# Recognition of a bacterial 2Fe-2S ferredoxin-type protein by a helical minibinder

The starting design is an 82-residue minibinder that lays its third helix across the target, a bacterial 2Fe-2S ferredoxin-type domain-containing protein. All structures and effects on binding described here are computed rather than measured.

Target sequence: MSTTSTISVIVNGQKFDRTVEARLTLADFLREELDLTGTHLGCEHGVCGACTILFDGQAIRSCLMLAVQANGAEITTVEGLSSDGQLNSLQSAFRENHALQCGFCTPGMLITATAFLKDNPHPTEEQAREAISGNLCRCTGYVSIVNAVIQAGRSG

Starting binder: NIILELKELVKNAEEPELEAFSKMVEVARRVVKRYPTWELKEVLYNIEGWKTLVLMYTEEDFRKQKNRLAEEILRLYEKINQ

Folding the sequences together gives this model.
Amino acid sequence: MSTTSTISVIVNGQKFDRTVEARLTLADFLREELDLTGTHLGCEHGVCGACTILFDGQAIRSCLMLAVQANGAEITTVEGLSSDGQLNSLQSAFRENHALQCGFCTPGMLITATAFLKDNPHPTEEQAREAISGNLCRCTGYVSIVNAVIQAGRSG
Amino acid sequence: NIILELKELVKNAEEPELEAFSKMVEVARRVVKRYPTWELKEVLYNIEGWKTLVLMYTEEDFRKQKNRLAEEILRLYEKINQ
Repeated sequence: MSTTSTISVIVNGQKFDRTVEARLTLADFLREELDLTGTHLGCEHGVCGACTILFDGQAIRSCLMLAVQANGAEITTVEGLSSDGQLNSLQSAFRENHALQCGFCTPGMLITATAFLKDNPHPTEEQAREAISGNLCRCTGYVSIVNAVIQAGRSG
Repeated sequence: NIILELKELVKNAEEPELEAFSKMVEVARRVVKRYPTWELKEVLYNIEGWKTLVLMYTEEDFRKQKNRLAEEILRLYEKINQ
């Protein structure tokens, strides 16, 4: 009986085939197997949201998912939001609104906001605040992040 | 010698370039592999993720955060090893 499984996953538009242990979390897979360390780990219990990624277009906590469960999926991490030293509109709004300090929460916030803006392209302040409330941030107090999300909605 | 590398890491923490960042990541990974405490893992995760955020900071704010992280790993390592 094998404790490993071979999976095929698309991450940031690139296909990867890997043999992984059944107990490996998706977050650890992204960070350790694929060296995509932009995904942060915090509580590892699904509370803080630092590990948030896009999984088939939906924001999910990668620390709560096993790598074997990602077989056949399409994943976007924070690395997939920018290309060749250029920020996307949401990232630019974060910079312009000073929406990050220590940066710990920022990869998860960007992914959460990306998923939210796809379904809510012109959010109100209340909608944006509610959307990011599941991601904990110790440094900013949320106002600047909300402003950045609203700004990115106007651009898009 | 990890202590010497950490001291050089702190000296290089003022450097705004990705080379200093890459050195921080390499040293932090070796430290956490040897001493896998929660506090050191948290610092490692922050250091490993910074390349994705660098353009979202001003150079001054990036330098401040980079310096803070480098100093924290040295402090934690010295506390463990005296």

Along helix 3, the binder's Tyr45 lies against target Arg31 and Leu41, and its Glu48 forms a salt bridge with that arginine. Further on, binder Leu53 covers target Gly103, Thr106 and Pro107, while binder Met56 nestles among target Leu87, Gln91, Phe94, Leu100 and Leu110. The binder's Tyr57, in the following loop, and Gln65, on helix 4, meet the target loop around Gln101. From helix 2, binder Arg29 pairs with target Asp35.

Each mutant is built on the running best, initially this design, and compared with it.

## 1. E48R, Y57H and Q65E

Under E48R, Y57H and Q65E, the predicted affinity moves downward. No reliable placement emerges, so only the old contacts offer clues. Arginine at binder position 48 would repel its former partner, target Arg31. Histidine may fall short of the target backbone at Gln101 to Gly103, which binder Tyr57 reaches, and binder Glu65 brings a charge beside the same loop. Any of these could be responsible.

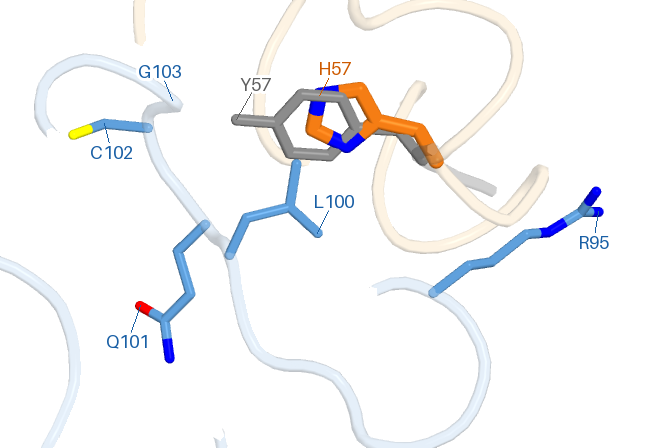
Y57H beside target Arg95 and Leu100 to Gly103, with the old side chain gray, the new one orange and target residues blue. Throughout, dashed lines are the polar contacts of just the one model drawn; only those that persist from model to model count as bonds in the text.

## 2. R29P, G49M, L53F and R68K

Adding R29P, G49M, L53F and R68K should make predicted binding weaker, and the binder's position becomes uncertain. Proline forfeits the salt bridge to target Asp35 and may distort helix 2. Methionine adds bulk where binder Gly49 skims target Thr37, Gly38 and His40, and a rigid phenylalanine may fit poorly against target Pro107. Binder Arg68 only grazes the target, making its replacement the least suspect.

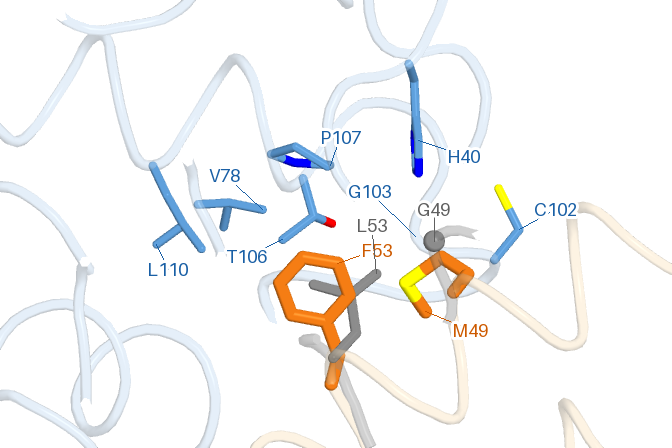
L53F and G49M near target His40, Val78, Gly103, Thr106 and Pro107.

## 3. L55W and M56V

The L55W/M56V mutant is predicted to engage the target less strongly than the running best does, with no dependable bound arrangement. A short, branched valine probably cannot fill the largely nonpolar pocket that binder Met56 occupies by target Phe94 and Leu100. Tryptophan may also crowd target Gly85 and Leu87, so the two effects cannot be separated.

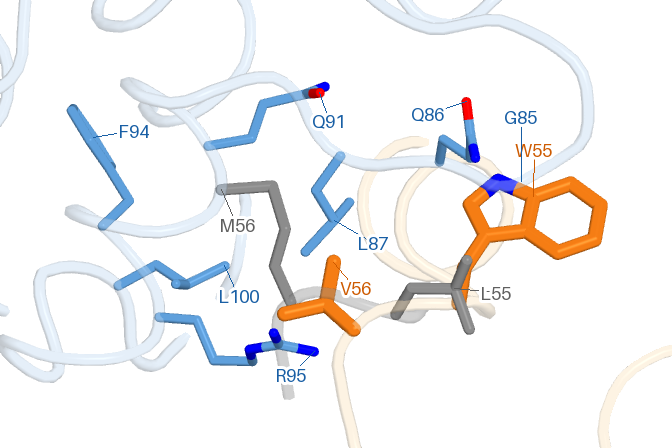
M56V and L55W with target Gly85, Leu87, Gln91, Phe94 and Leu100.

## 4. T52V

For T52V, the predicted effect on binding is favorable. On helix 3, valine touches target Val78 and Glu79 just as threonine does. It keeps the branched shape but exchanges a hydroxyl for a methyl, which plausibly suits the nonpolar Val78.

Elsewhere, binder Tyr45 gains a backbone hydrogen bond with target His40 and contact with Phe104, and binder Asp61 bonds to target His98. Binder Glu48 loses its backbone bond to target Thr37. This mutant becomes the running best.

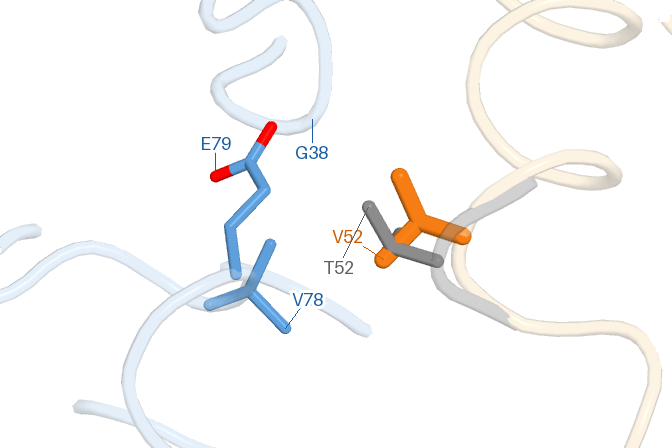
T52V beside target Gly38, Val78 and Glu79.

## 5. Y45H and Y57M

If Y45H and Y57M are made, the binder is expected to bind far worse. The prediction settles on no clear complex. Both substitutions remove a large ring, one from target Arg31, Leu41 and Phe104, the other from target Leu100 and Gln101. The combined loss of surface may matter, but it says little about either replacement in other surroundings.

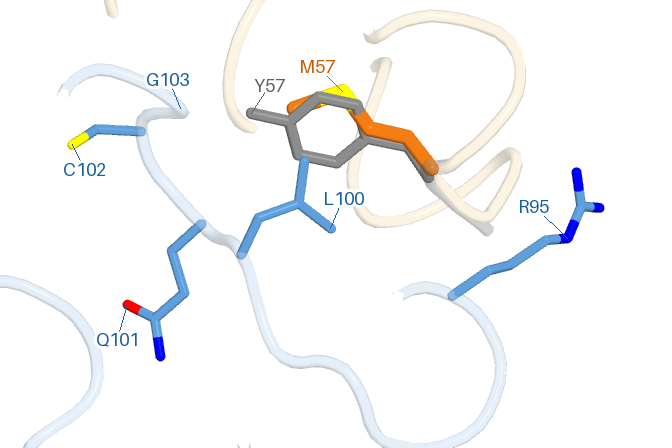
Y57M near target Arg95 and Leu100 to Gly103.

## 6. Y45H, N46I and Y57M

Compared with the running best, Y45H, N46I and Y57M produce tighter predicted binding. Only N46I distinguishes this mutant from the previous one, so it accounts for the recovery in this background. Asparagine by now only brushes target Cys102 and Phe104, whereas isoleucine rests against both, probably a better match for their nonpolar surfaces.

Binder His45 keeps the tyrosine's contacts, adds packing with target His40 and bonds to the backbone of target Leu41. Binder Met57 holds target Arg95 and Leu100 but gives up the bonds to Gln101 through Gly103. Binder Glu42 also reaches target Phe104, and binder Arg68 bonds to target Gln101. All three substitutions are carried forward.

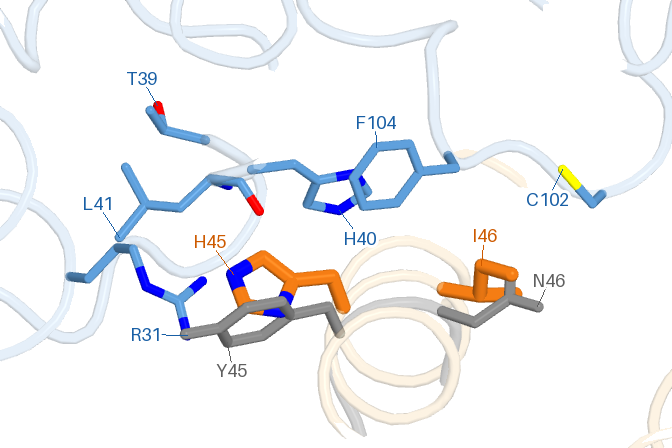
Y45H and N46I among target Arg31, His40, Leu41, Cys102 and Phe104.

## 7. L18E and L55E

Under L18E and L55E, the computed affinity hardly moves. Binder position 18, on helix 2, stays clear of the target. Position 55 trades contact with target Gly85 for Leu87 and keeps its hydrogen bond to target Arg95. That bond uses the binder's main chain, which may explain why a charged side chain is tolerated. Neither substitution is retained.

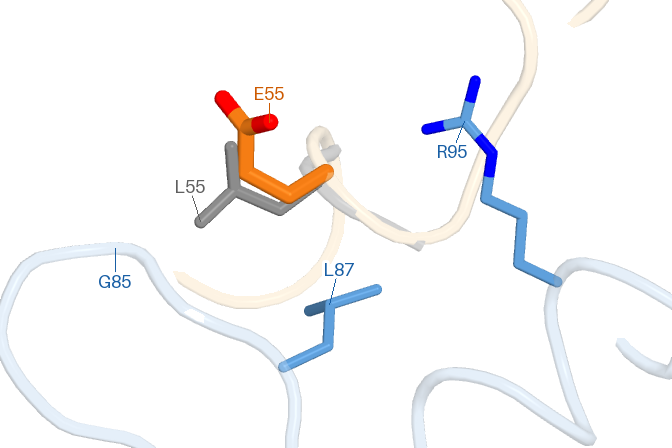
L55E near target Gly85, Leu87 and Arg95.

## 8. E59P

Adding E59P should leave predicted binding essentially no different. Binder Glu59, at the start of helix 4, has no lasting partner on the target, and proline only grazes target Arg95. Proline is often accommodated in a helix's first turn, where its missing amide hydrogen costs little. The running best stands.

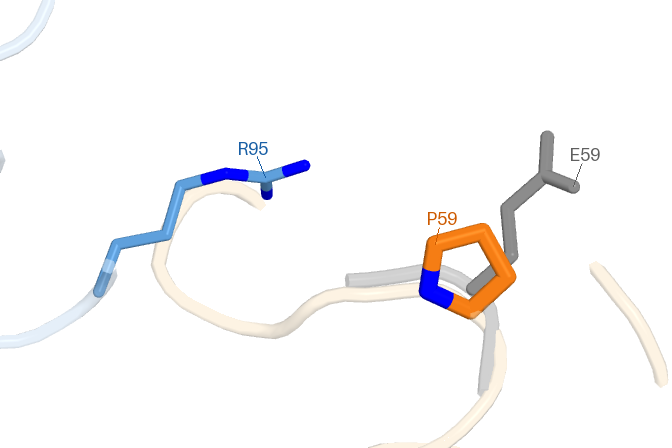
E59P beside target Arg95.

## 9. V54L and L55E

The V54L/L55E mutant is predicted to engage the target about as strongly as the running best does. Binder position 54 loses a faint touch on target Arg95, and position 55 leaves target Gly85 while preserving its backbone bond. Binder Gln65 shifts its hydrogen bond from the backbone of target Cys102 to that of Gln101. These look like minor exchanges, and the mutant is set aside.

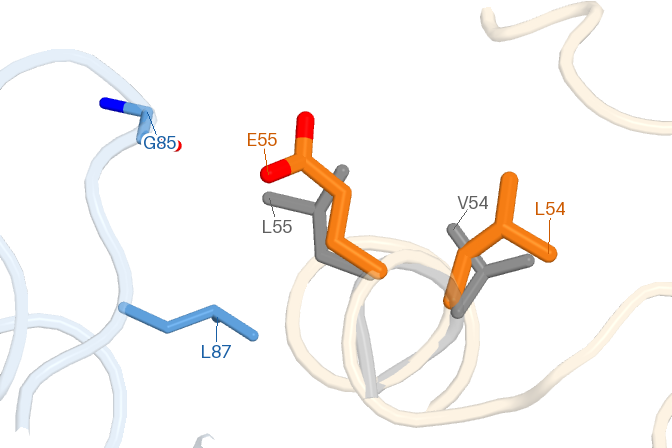
L55E and V54L with target Gly85 and Leu87.

## 10. W38E and H45M

For W38E and H45M, the predicted effect is neutral. Binder Trp38 has only fleeting contact with target Arg138, and glutamate forms no salt bridge in its place. Methionine covers the same target residues as binder His45, namely Arg31, His40, Leu41 and Phe104, but lacks the bond to the Leu41 backbone. Meanwhile binder Trp50 bonds to the backbone of target Cys102. A ring thus seems dispensable at position 45, though neither substitution is kept.

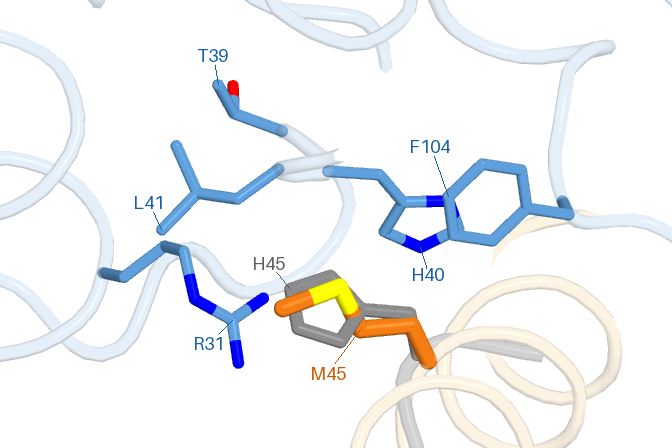
H45M against target Arg31, His40, Leu41 and Phe104.

## 11. E48M and Q65E

If E48M and Q65E are made, the binder is expected to bind much worse, and it can no longer be placed reliably. Methionine cannot pair with the charge of target Arg31. Glutamate at binder position 65 lacks the amide that lets glutamine donate a hydrogen bond, and it sets a charge beside the backbone of target Cys102. Either could contribute.

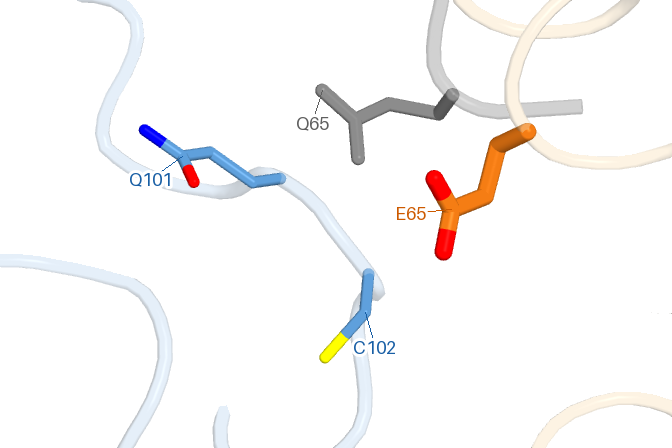
Q65E near target Gln101 and Cys102.

## 12. H45F and L53A

Relative to the running best, H45F and L53A produce far looser predicted binding. Phenylalanine preserves the contacts of binder His45 except the bond to target Leu41, much as methionine does. Alanine, however, withdraws from target Gly103, Thr106 and Pro107 and scarcely reaches Leu100. The space vacated at binder position 53 is the likelier cause, although L53A is not tested alone.

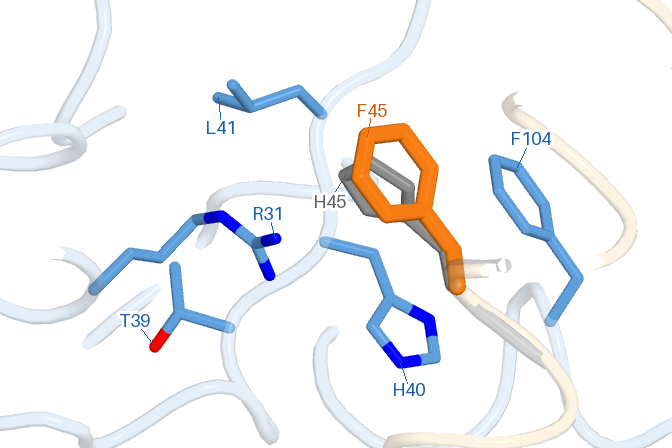
H45F against target Arg31, His40, Leu41 and Phe104.

## 13. H45I, L53T, D61Y and Q65L

Under H45I, L53T, D61Y and Q65L, the predicted affinity falls sharply, leaving no trustworthy complex to inspect. Threonine is shorter and more polar than binder Leu53 and may underfill its site. The other substitutions replace binder side chains that bond to target Leu41, His98 and Cys102, respectively. The loss cannot be assigned to any one of them.

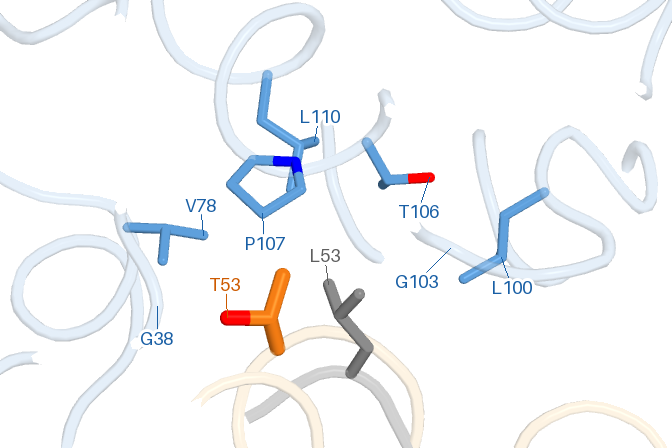
L53T, laid onto the earlier design's pose, near target Val78, Leu100, Gly103, Thr106 and Pro107.

## 14. L55E and Q65A

Adding L55E and Q65A should make predicted binding tighter. Binder Glu55 again keeps the backbone bond to target Arg95. Alanine on helix 4 gives up the bond to target Cys102 and only skims Gln101, while binder Trp50 takes up a bond to the Cys102 backbone and binder Asp61 settles against target His98.

Since L55E appears in two neutral mutants, Q65A is the more likely contributor, perhaps by leaving room beside the target loop. Both enter the running best.

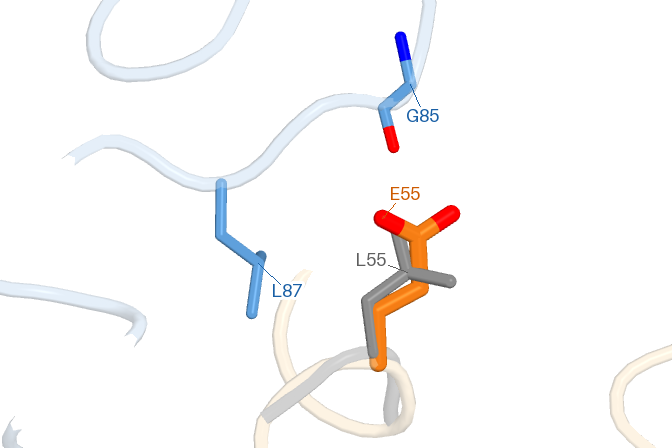
L55E beside target Gly85 and Leu87.

## 15. A20E, W38R and V54L

The A20E/W38R/V54L mutant is predicted to engage the target roughly as strongly as the running best does. Binder position 20 remains away from the interface, and position 54 stays in marginal contact with target Arg95. Binder Arg38 gains a hydrogen bond to the backbone of target Gly42, but such a peripheral bond may do little more than replace one to water. The running best is unchanged.

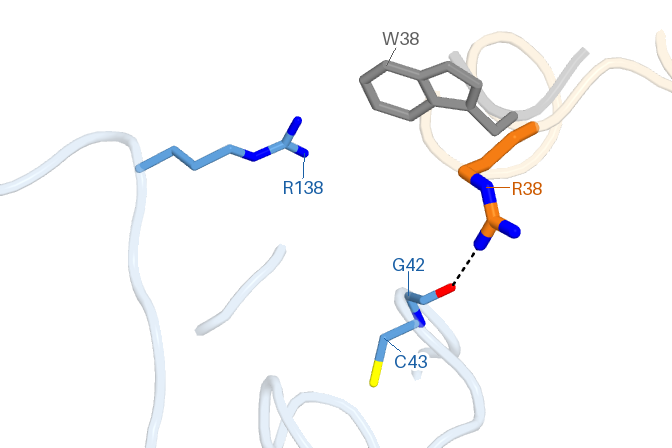
W38R near target Gly42, Cys43 and Arg138.

## 16. E48W

For E48W, the predicted effect is strongly unfavorable. Tryptophan still lies against target Arg31 and Thr37, but the salt bridge to Arg31 is gone, and so is the one between binder Arg29 and target Asp35. This lone substitution shows that contact by itself does not replace the glutamate. Together with the arginine and methionine mutants, it suggests that the site needs a negative charge.

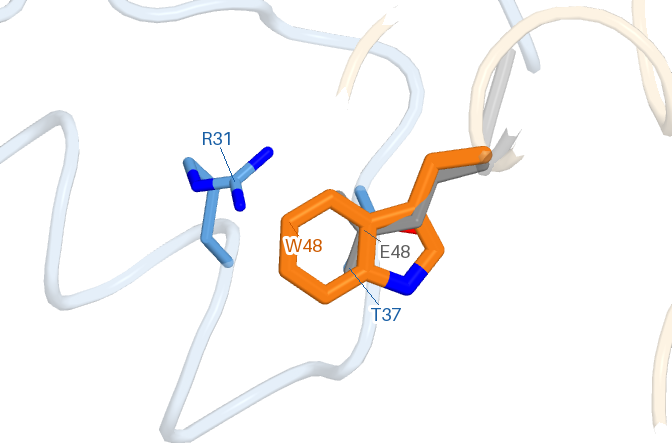
E48W with target Arg31 and Thr37.

## 17. W50M, E55D and T58Q

If W50M, E55D and T58Q are made, the binder is expected to bind worse. Binder Met50 touches target Cys102 but cannot donate tryptophan's hydrogen bond. Binder Asp55 meets target Leu87 but loses the backbone bond to Arg95, possibly because aspartate suits helices less well. Binder Gln58 gains packing and a hydrogen bond with target Arg95, apparently too little to compensate. Binder His45 and Arg68 also lose their hold on target Arg31 and Gln101, respectively.

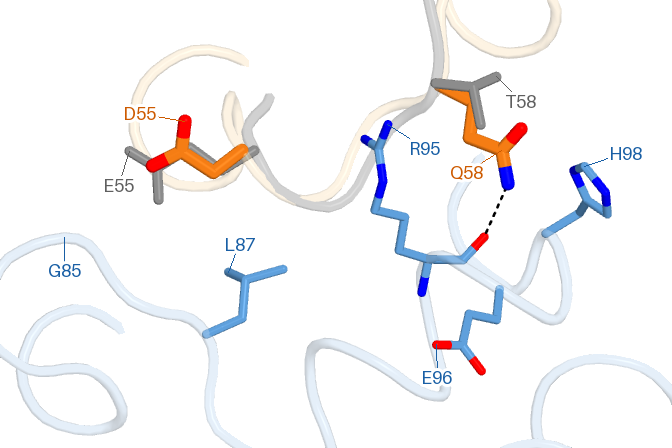
E55D and T58Q near target Gly85, Leu87, Arg95 and His98.

## 18. I46K, E48Q, G49E and L53R

Compared with the running best, I46K, E48Q, G49E and L53R produce much looser predicted binding, with no credible docking arrangement. Lysine and arginine bring charges to the nonpolar surfaces around target Phe104 and Pro107. Glutamine removes the charge facing target Arg31, and glutamate fills the narrow space at binder Gly49. Each is a plausible liability.

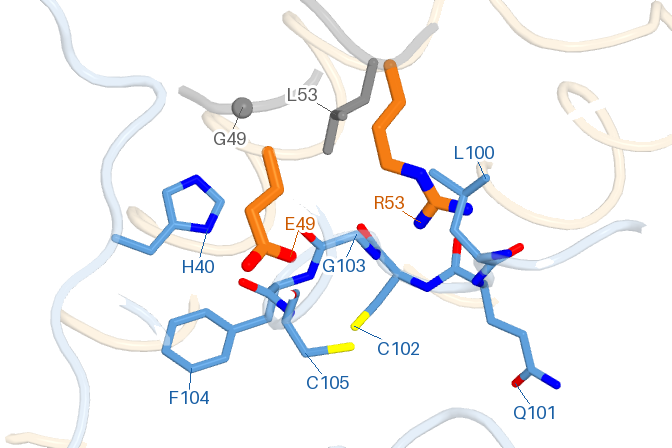
L53R and G49E, laid onto the earlier design's pose, near target His40 and Leu100 to Cys105.

## 19. V27I, V31A, W38R and L53M

Under V27I, V31A, W38R and L53M, the predicted affinity moves upward. Of these binder positions, only 53 is in sustained contact with the target. Methionine keeps all of leucine's partners and extends to target Val78, suggesting that a long, flexible, nonpolar chain fits well. Indirect effects of the other three substitutions remain possible.

Binder Val52 shifts from target Val78 to Gly38, and binder Glu55 and Thr58 meet target Leu87 and Arg95, respectively. Binder Ile46 releases target Cys102, and binder Arg68 loses its bond to target Gln101. All four substitutions are kept.

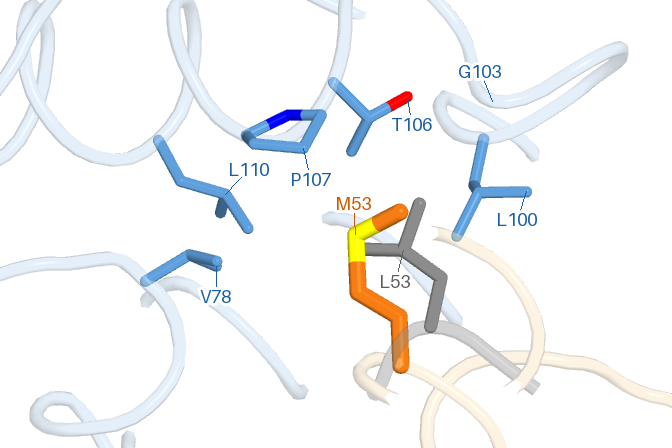
L53M among target Val78, Leu100, Gly103, Thr106, Pro107 and Leu110.

## What this target wants from a binder

The best design overall is mutant 19, which carries V27I, V31A, W38R, Y45H, N46I, T52V, L53M, L55E, Y57M and Q65A. Its interface is modelled with confidence, and its predicted binding is far stronger than that of the starting design.

Final binder: NIILELKELVKNAEEPELEAFSKMVEIARRAVKRYPTRELKEVLHIIEGWKVMVEMMTEEDFRKAKNRLAEEILRLYEKINQ

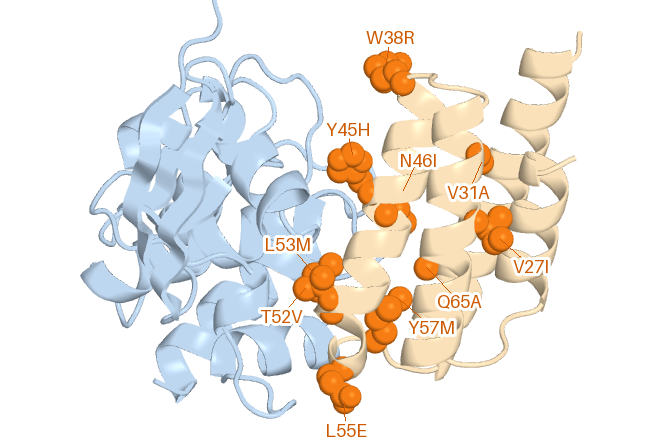
The final complex, with the target pale blue, the binder pale orange and side chains that differ from the start as orange spheres.

The predictions favor a helix with a nonpolar face and a well-placed acid. On the binder, that means isoleucine at 46 against target Phe104, valine at 52 by target Gly38 and Glu79, and long nonpolar chains at 53 and 56 on either side of target Leu100. Glutamate at 48 pairs with target Arg31, accompanied by the bridge from binder Arg29 to target Asp35.

Around this core, histidine or methionine serves at binder position 45. Binder Trp50 and Asp61 supply hydrogen bonds to target Cys102 and His98, the main chain at 55 and 57 holds target Arg95, and alanine suffices at 65.

The predictions argue most directly against replacing binder Glu48. With less certainty, because the substitutions come in groups, they also disfavor small, charged or aromatic residues at binder position 53, a shorter chain at 56, bulk at 49 and glutamate at 65.